# An antibody Fv against Immunity protein 50

The target is Immunity protein 50 from Cytophagaceae, and the sequence used may be a single domain of it. The binding site centers on a helical stretch and its flanking loops, with nearby lysines contributed by a strand. All structures and binding outcomes described here come from computation, and none has been measured.

Target sequence: MNFDDYYWHDSTLKSINIDRSNPGHNDSIVLEIEWYGTGISKLIFQDVYKAKFDLNFGIIAQESILDAYSTKEDEELYLLATKWTGVFPVHELTCYVINTNSTVGQLKICAKGFTIDDKN

Starting Fv: VH: QVQLVESGGGLVKPGGSLRLSCAASGFTITNNFMSWVRQAPGKGLEWVGRILNKAVNYTTDYAAPVKGRFTFSRDDSKNTLYLQMSSLKTEDTALYYCTTTDVENDDIDSVKAYWGQGTLVTVSS VL: DIQMTQSPSSLSASVGDRVTITCRASQSIHFILNWYQQKPGKAPKFLIYAASRLAGGVPSRFRGSGSGTDFTLTISSLQPEDFATYYCQQLYVIPFTFGQGTKVEIK

Co-folded model of the target and the binder:
């Protein structure tokens, strides 16, 4: 199932986990998503090379999601390519974008891919 | 006020050696990857190679026609890039530019490219 | 290596004309392409990056478009200062190859 195929609208971002104890060695980011009308999943982004999070705090509301998509044509991939081609595997990366609704924020994650870990 | 100034070009016989310099001012090259591009008289632009920064151990990449004959180095304390050329061929005759891409605060809207005016290398009998 | 093929190699145009220059990559480079302008005796000038973004100070009559393998530089109304040679360059894989150039001359 492709990233764009999930039902993002009105799902909730529950947590963001980033382990920096061993940088450069298969860096990952884990998101916990509560899907609208169904259950909770962990999205595990693998081999992360860049992330930008524009998060707004202090609003008393769940972190609802407006939309999300993946792309090979995000500006962050150009920035990586101009500097790091030949050092990082830039051509293998995809940019994953999640736009939040209630807080009007954005998550961008440039990674080789993601996996999903559902709890029954 | 950003400026890149190449020097060291001149006339040299085939098989000879020459060392080019590229002095930067108005910005610090320390975090930049620095590139060489050449242009034969009346011809197009040709990428020669690059030298990365200290964080990646000054790794170099060379275009195939110059690999093994050209050596890049840099002295960040002098804000200067070097190109050592050896075993020069008539095909190496060109105007040699140094160039870099500069990005402030990792911002796509801040992307700039700086070019020097070039230094002419003529390889002729 | 990725070969970049520009067309035409040269063209003649009058002030006010719409000019279109193409650049084709031998394999997909997505959007990781720059355009440069070079006047005789001068260093190349950064014109367009990321296929479609104008570099600082570049007039809005310049437009870049395309992705994948086919890219276009358009000048909507040619000005006297636009007579130059234009180059595309891919930055997707090493070596970072240039197109052969397109010379735009006054008619």
């Amino acid at each position: 199932m492709n990233f764009d195929d999930y039902y993002w609208h009105d799902s909730t971002l529950k947590s963001i986990n980033i382990d920096r104890s061993n940088p450069g060695h298969n860096d990952s980011i884990v998101l916990e998503i509560e899907w609208y009308g169904t259950g909770i999943s962990k999205l595990i982004f693998q081999d992360v090379y860049k992330a930008k999070f524009d998060l707004n705090f202090g609003i008393i509301a769940q972190e609802s999601i407006l939309d999300a998509y993946s792309t090979k044509e995000d500006e962050e991939l150009y920035l990586l390519a101009t500097k790091w081609t030949g050092v990082f595997p830039v051509h293998e990366l995809t940019c994953y974008v999640i736009n939040t609704n209630s807080t009007v924020g954005q998550l961008k994650i440039c990674a080789k891919g993601f996996t999903i870990d559902d709890k029954n | 006020q950003v400026q890149l100034v190449e020097s060291g070009g001149g006339l040299v016989k085939p098989g000879g050696s020459l060392r080019l310099s590229c002095a930067a001012s108005g910005f610090t090259i320390t975090n930049n990857f620095m590139s060489w591009v050449r242009q034969a008289p009346g011809k197009g632009l040709e990428w020669v190679g690059r030298i990365l920064n200290k964080a990646v151990n000054y790794t170099t990449d060379y275009a195939a026609p110059v690999k093994g004959r050209f050596t890049f180095s840099r002295d960040d304390s002098k804000n200067t890039l070097y190109l050592q050329m050896s075993s020069l061929k008539t095909e190496d005759t060109a105007l040699y530019y140094c160039t870099t891409t500069d990005v402030e605060n990792d911002d796509i809207d801040s992307v700039k490219a700086y070019w020097g005016q070039g230094t002419l290398v003529t390889v002729s009998s | 290596d990725i070969q970049m093929t520009q067309s035409p190699s040269s063209l003649s145009a009058s002030v006010g004309d719409r000019v279109t220059i193409t650049c084709r990559a031998s394999q997909s480079i997505h959007f990781i392409l720059n355009w440069y302008q070079q006047k005789p005796g001068k260093a190349p000038k950064f014109l367009i990056y990321a296929a479609s973004r104008l570099a600082g100070g570049v007039p809005s009559r310049f437009r870049g478009s395309g992705s994948g393998t086919d890219f276009t530089l358009t000048i909507s109304s040619l000005q006297p200062e636009d007579f130059a040679t234009y180059y595309c360059q891919q930055l997707y894989v090493i070596p970072f190859t240039f197109g052969q150039g397109t010379k735009v001359e006054i008619k």

Binder residues and swaps are prefixed HC or LC for the heavy or light chain, while residues without a prefix belong to the target. Numbering is sequential along each chain and follows no antibody convention.

In the starting model, target Y78 is surrounded by LC F31, LC I32, LC N34, LC Y49, LC A50 and HC I108. Further along, T85 meets CDR-L3 and HC R50, while HC D106 pairs with the strand residues K50 and K52. Each mutant is made from, and compared with, the baseline, meaning the best design so far.

## 1. HC V103A

HC V103A leaves predicted affinity about the same. The valine in CDR-H3 rests against L79, which the shorter alanine only grazes, and HC D106 also loses its salt bridge to K52. Neither loss appears costly here, and the baseline keeps valine.

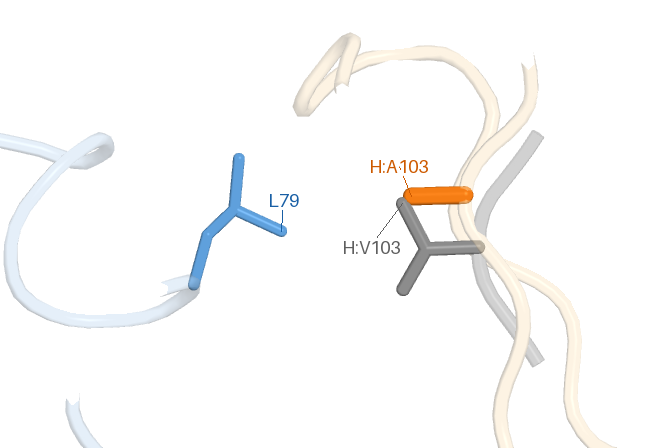
HC V103A beside target L79, with the old side chain in gray, the new one in orange and target residues in blue. Each close-up shows one of several predicted models, with close polar atoms joined by dashes; the description keeps to bonds found in a majority of the models.

## 2. LC I94N

LC I94N is disfavored by the calculation. The isoleucine in CDR-L3 lies against T85, whereas asparagine finds no lasting partner. HC F33 and HC L52 gain contact with V87, but HC D106 loses its backbone hydrogen bond to K52. The penalty may come from giving up packing for an amide that makes no compensating bond. The swap is dropped.

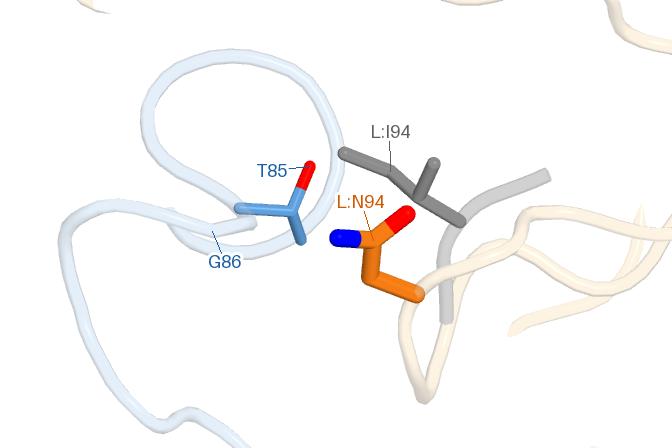
LC I94N with target T85 and G86.

## 3. LC F96L

With LC F96L, the modelled interaction gets stronger. This CDR-L3 position actually loses contact, since phenylalanine presses against T85 and leucine scarcely reaches it. Elsewhere, LC Y92 gains a hydrogen bond to the backbone of target H91. Removing the bulky ring may let the loop settle more comfortably, which would make the benefit indirect. This mutant becomes the baseline.

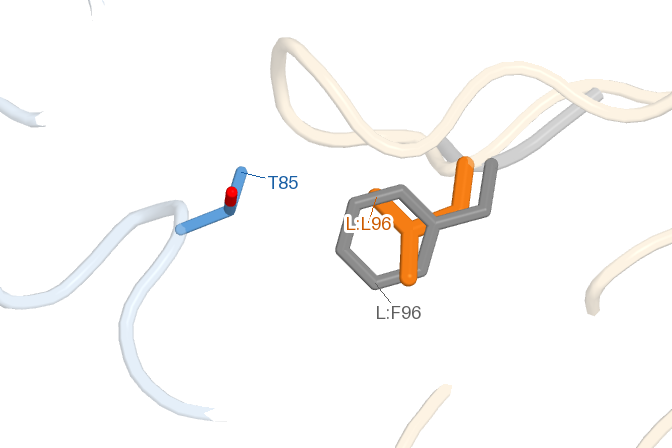
LC F96L next to target T85.

## 4. LC V93I

The predicted effect of LC V93I is neutral. Valine at this CDR-L3 position only brushes T85, while the longer isoleucine makes contact with target H91. An added contact need not improve a design, and the swap is not retained.

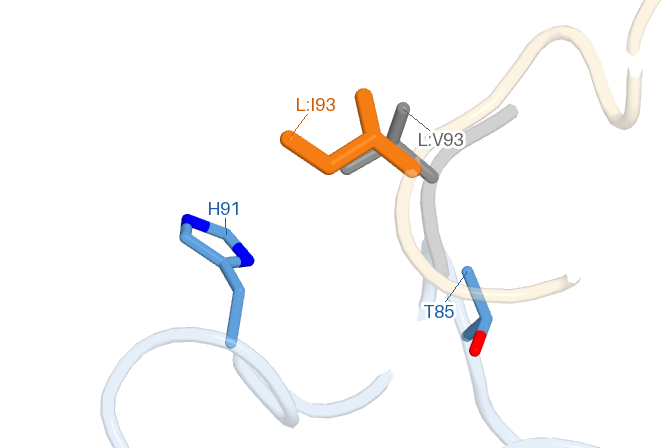
LC V93I with target T85 and H91.

## 5. HC D106K + LC L91H

The mutant HC D106K + LC L91H ranks lower. In CDR-H3, the aspartate forms salt bridges with K50 and K52 and a backbone hydrogen bond to K52, despite the like charge of E76 nearby. Lysine loses these bonds and merely skims L79.

In CDR-L3, histidine keeps the leucine's T82 contact and backbone hydrogen bond to T85, adds packing with Y78 and A81, and hydrogen-bonds to Y78. Other CDR-H3 residues gain contact with T82 and Y78, while HC V56 leaves W84. Reversing a charge that faces lysines is the likelier source of the penalty, but this pair alone cannot establish that. Neither swap is kept.

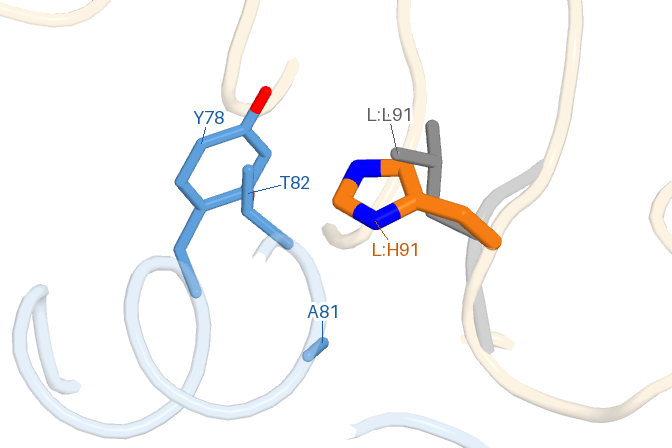
The LC L91H swap of this pair, with target Y78, A81 and T82.

## 6. LC F31H

LC F31H makes no appreciable difference to predicted affinity. The CDR-L1 phenylalanine lies across E73, D74 and Y78. Histidine still packs with E73 and Y78 and adds hydrogen bonds to the backbone of E73 and D74. The polar ring seems to trade some nonpolar contact for bonds of similar worth, and phenylalanine stays.

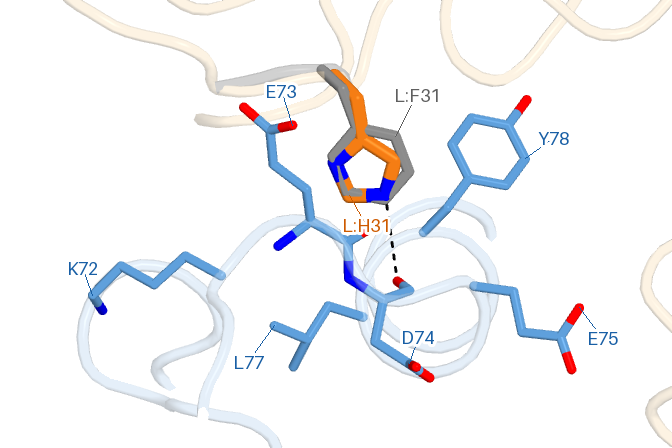
LC F31H among target K72, E73, D74, E75, L77 and Y78.

## 7. HC D106P + HC I108L

For HC D106P + HC I108L, the predicted effect is negative. Both CDR-H3 positions disengage: proline loses the aspartate's bonds to K50 and K52, and leucine loses the isoleucine's packing with E75, Y78 and L79. The whole pose shifts, with LC H30 moving from K72 to target H91, HC F33 leaving W84, and HC R50 rearranging its hydrogen bonds around T82 and T85.

Proline removes a charge and restricts the backbone, so it may reshape the loop, although the share of each swap is unknown. The baseline is unchanged.

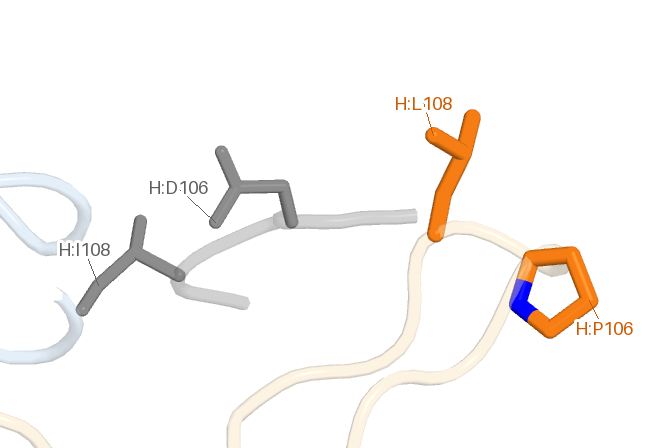
HC D106P + HC I108L, with the old binder laid onto the new pose and no target residue near enough to draw.

## 8. LC I32N

Predicted affinity is lower with LC I32N. The CDR-L1 isoleucine fits against Y78 and A81, whereas asparagine has only glancing contact with them and with L77. Other contacts reshuffle, including a move of LC L91 from T82 to Y78. An aromatic ring and a methyl group probably suit a hydrocarbon partner better than an amide, which is costly to strip of water. Isoleucine is retained.

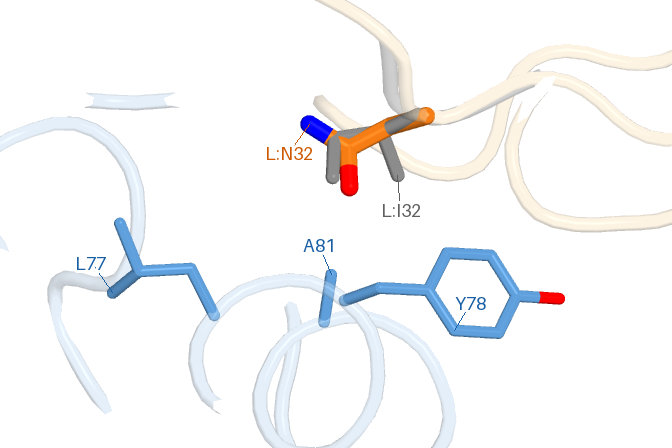
LC I32N facing target L77, Y78 and A81.

## 9. LC I94L

LC I94L is favored by the calculation. Isoleucine contacts T85, while leucine covers both T85 and G86, although HC V56 loses W84 and LC L91 loses T82. The two side chains have the same size and similar hydrophobicity, so the gain probably reflects shape: leucine branches further from the backbone and may lie better over the glycine. The swap joins LC F96L in the baseline.

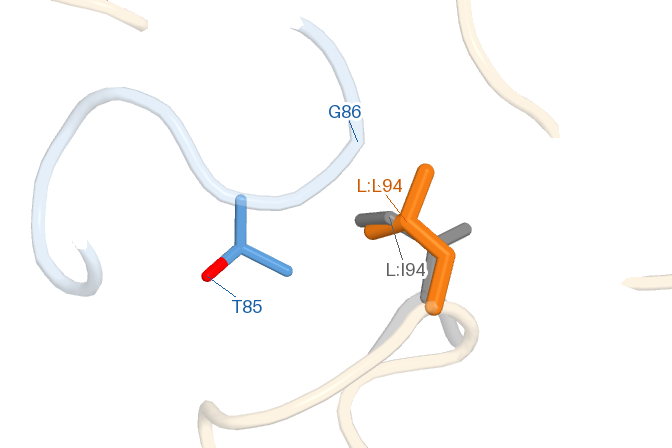
LC I94L against target T85 and G86.

## 10. LC L91H

On its own, LC L91H ranks level with the baseline. Histidine preserves the leucine's backbone hydrogen bond to T85, packs with Y78, A81 and T82, and hydrogen-bonds to Y78. HC T101 also gains contact with T82. These additions do not explain the flat result, and the swap is not adopted at this step. Its neutrality does point to HC D106K as the liability in mutant 5, though that baseline was different.

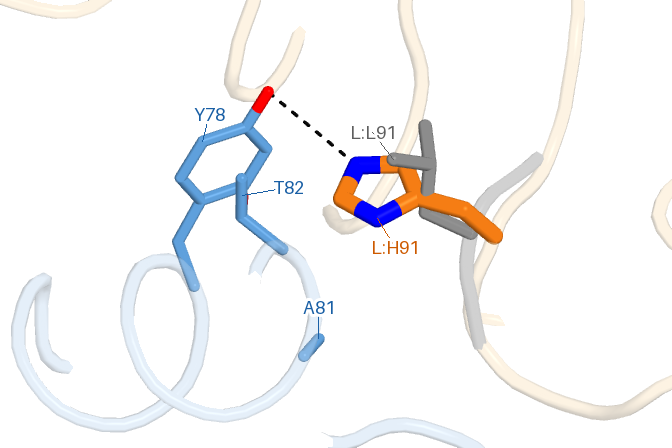
LC L91H with target Y78, A81 and T82.

## 11. HC L52H + LC L91H

The combination HC L52H + LC L91H ranks higher. In CDR-H2, leucine hardly reaches V87, whereas histidine sits against K83, W84 and V87 and hydrogen-bonds to the K83 backbone. LC H91 again adds packing with Y78, A81 and T82 and keeps the backbone bond to T85, this time without a hydrogen bond to Y78. HC V56 gains W84 and V87, and HC F33 exchanges W84 for T82.

Because LC L91H alone is neutral on the same baseline, the gain appears to depend on HC L52H, whose ring can both pack and hydrogen-bond. Whether it needs the other histidine is untested. Both swaps enter the baseline.

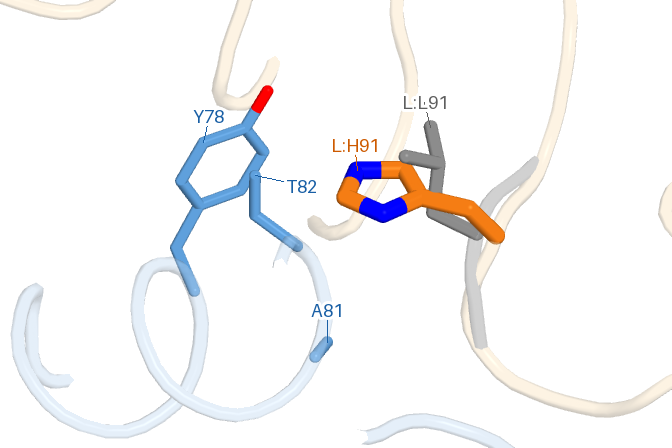
The LC L91H swap of this pair beside target Y78, A81 and T82.

## 12. HC N31Q + LC L94S

HC N31Q + LC L94S leaves the modelled interaction essentially unchanged. In CDR-H1, glutamine loses the backbone hydrogen bond that HC N31 makes to K83. In CDR-L3, serine keeps only a trace of the leucine's contact with T85 and G86, and HC H52 also loses its packing with K83.

New contacts may compensate: HC R50 bonds to the T82 backbone, HC T59 meets V87, and LC L96 reaches T85. LC position 94 therefore need not be hydrophobic in every context. Neither swap is carried forward.

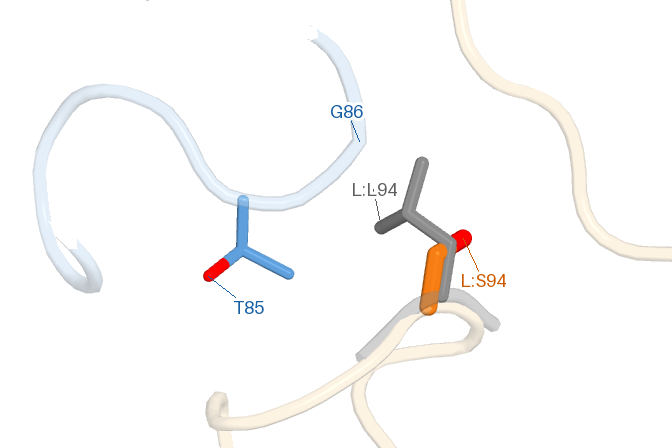
The LC L94S swap of this pair, with target T85 and G86.

## 13. LC Y49F

The calculation is indifferent to LC Y49F. Either ring at this framework position lies against Y78, and the mutant adds a contact between LC F31 and E75. The hydroxyl appears dispensable, but the baseline keeps tyrosine.

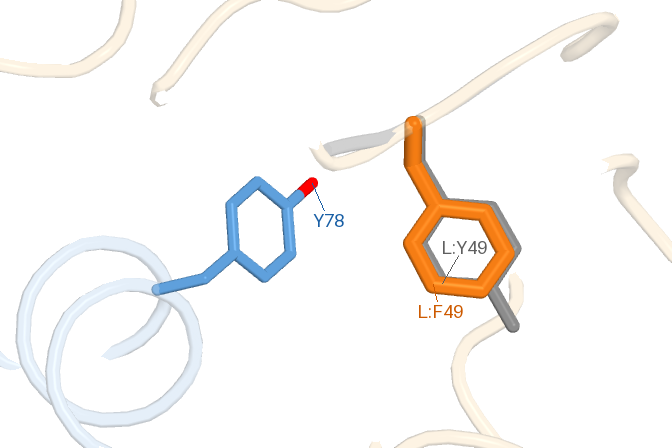
LC Y49F alongside target Y78.

## 14. HC N31D

Predicted affinity holds steady with HC N31D. The backbone hydrogen bond from this CDR-H1 position to K83 disappears, and aspartate makes only faint contact with the lysine. No salt bridge forms, so an opposite charge in the vicinity seems insufficient for a gain. Asparagine remains.

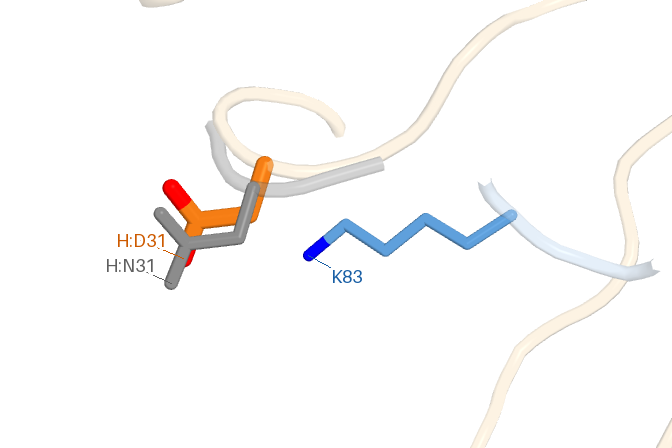
HC N31D near target K83.

## 15. HC T101L

HC T101L ranks about the same as the baseline. Threonine and leucine at this CDR-H3 position both rest against T82, and the larger side chain finds no new partner. The swap is not kept.

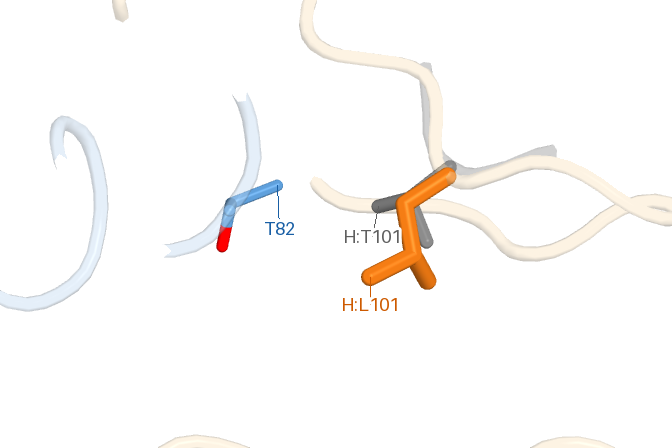
HC T101L next to target T82.

## The resulting design and the target's preferences

The best design is mutant 11, which carries HC L52H + LC L91H + LC I94L + LC F96L. It ranks far higher than the starting Fv, and its interface is predicted with confidence.

Final Fv: VH: QVQLVESGGGLVKPGGSLRLSCAASGFTITNNFMSWVRQAPGKGLEWVGRIHNKAVNYTTDYAAPVKGRFTFSRDDSKNTLYLQMSSLKTEDTALYYCTTTDVENDDIDSVKAYWGQGTLVTVSS VL: DIQMTQSPSSLSASVGDRVTITCRASQSIHFILNWYQQKPGKAPKFLIYAASRLAGGVPSRFRGSGSGTDFTLTISSLQPEDFATYYCQQHYVLPLTFGQGTKVEIK

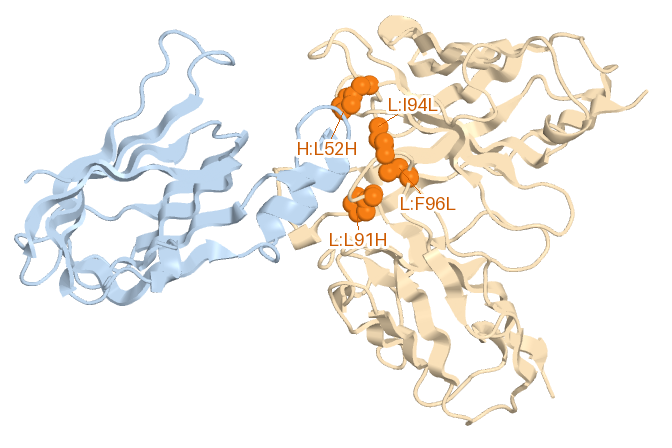
The final complex, with the target in pale blue, the binder in pale orange and side chains that differ from the start as orange spheres.

The predictions favor a largely nonpolar surround for Y78 and A81, including a hydrophobic side chain at LC 32. HC I108 and a ring at LC 49 complete this packing, and LC N34 supplies a hydrogen bond to Y78. Toward K50 and K52, they favor keeping the acidic HC D106, although it is only ever replaced alongside another swap.

Around K83 to V87, where the gains arise, the preferred arrangement is histidine at HC 52, accompanied by histidine at LC 91, with leucine at LC 94 and the smaller leucine in place of phenylalanine at LC 96. HC 31, HC 101, HC 103, LC 31 and LC 93 tolerate the replacements tried, without predicted benefit.

The predictions argue against asparagine at LC 32 or LC 94, against a positive charge at HC 106, and against combining proline there with leucine at HC 108. They reward fit at particular positions more consistently than they reward additional contacts.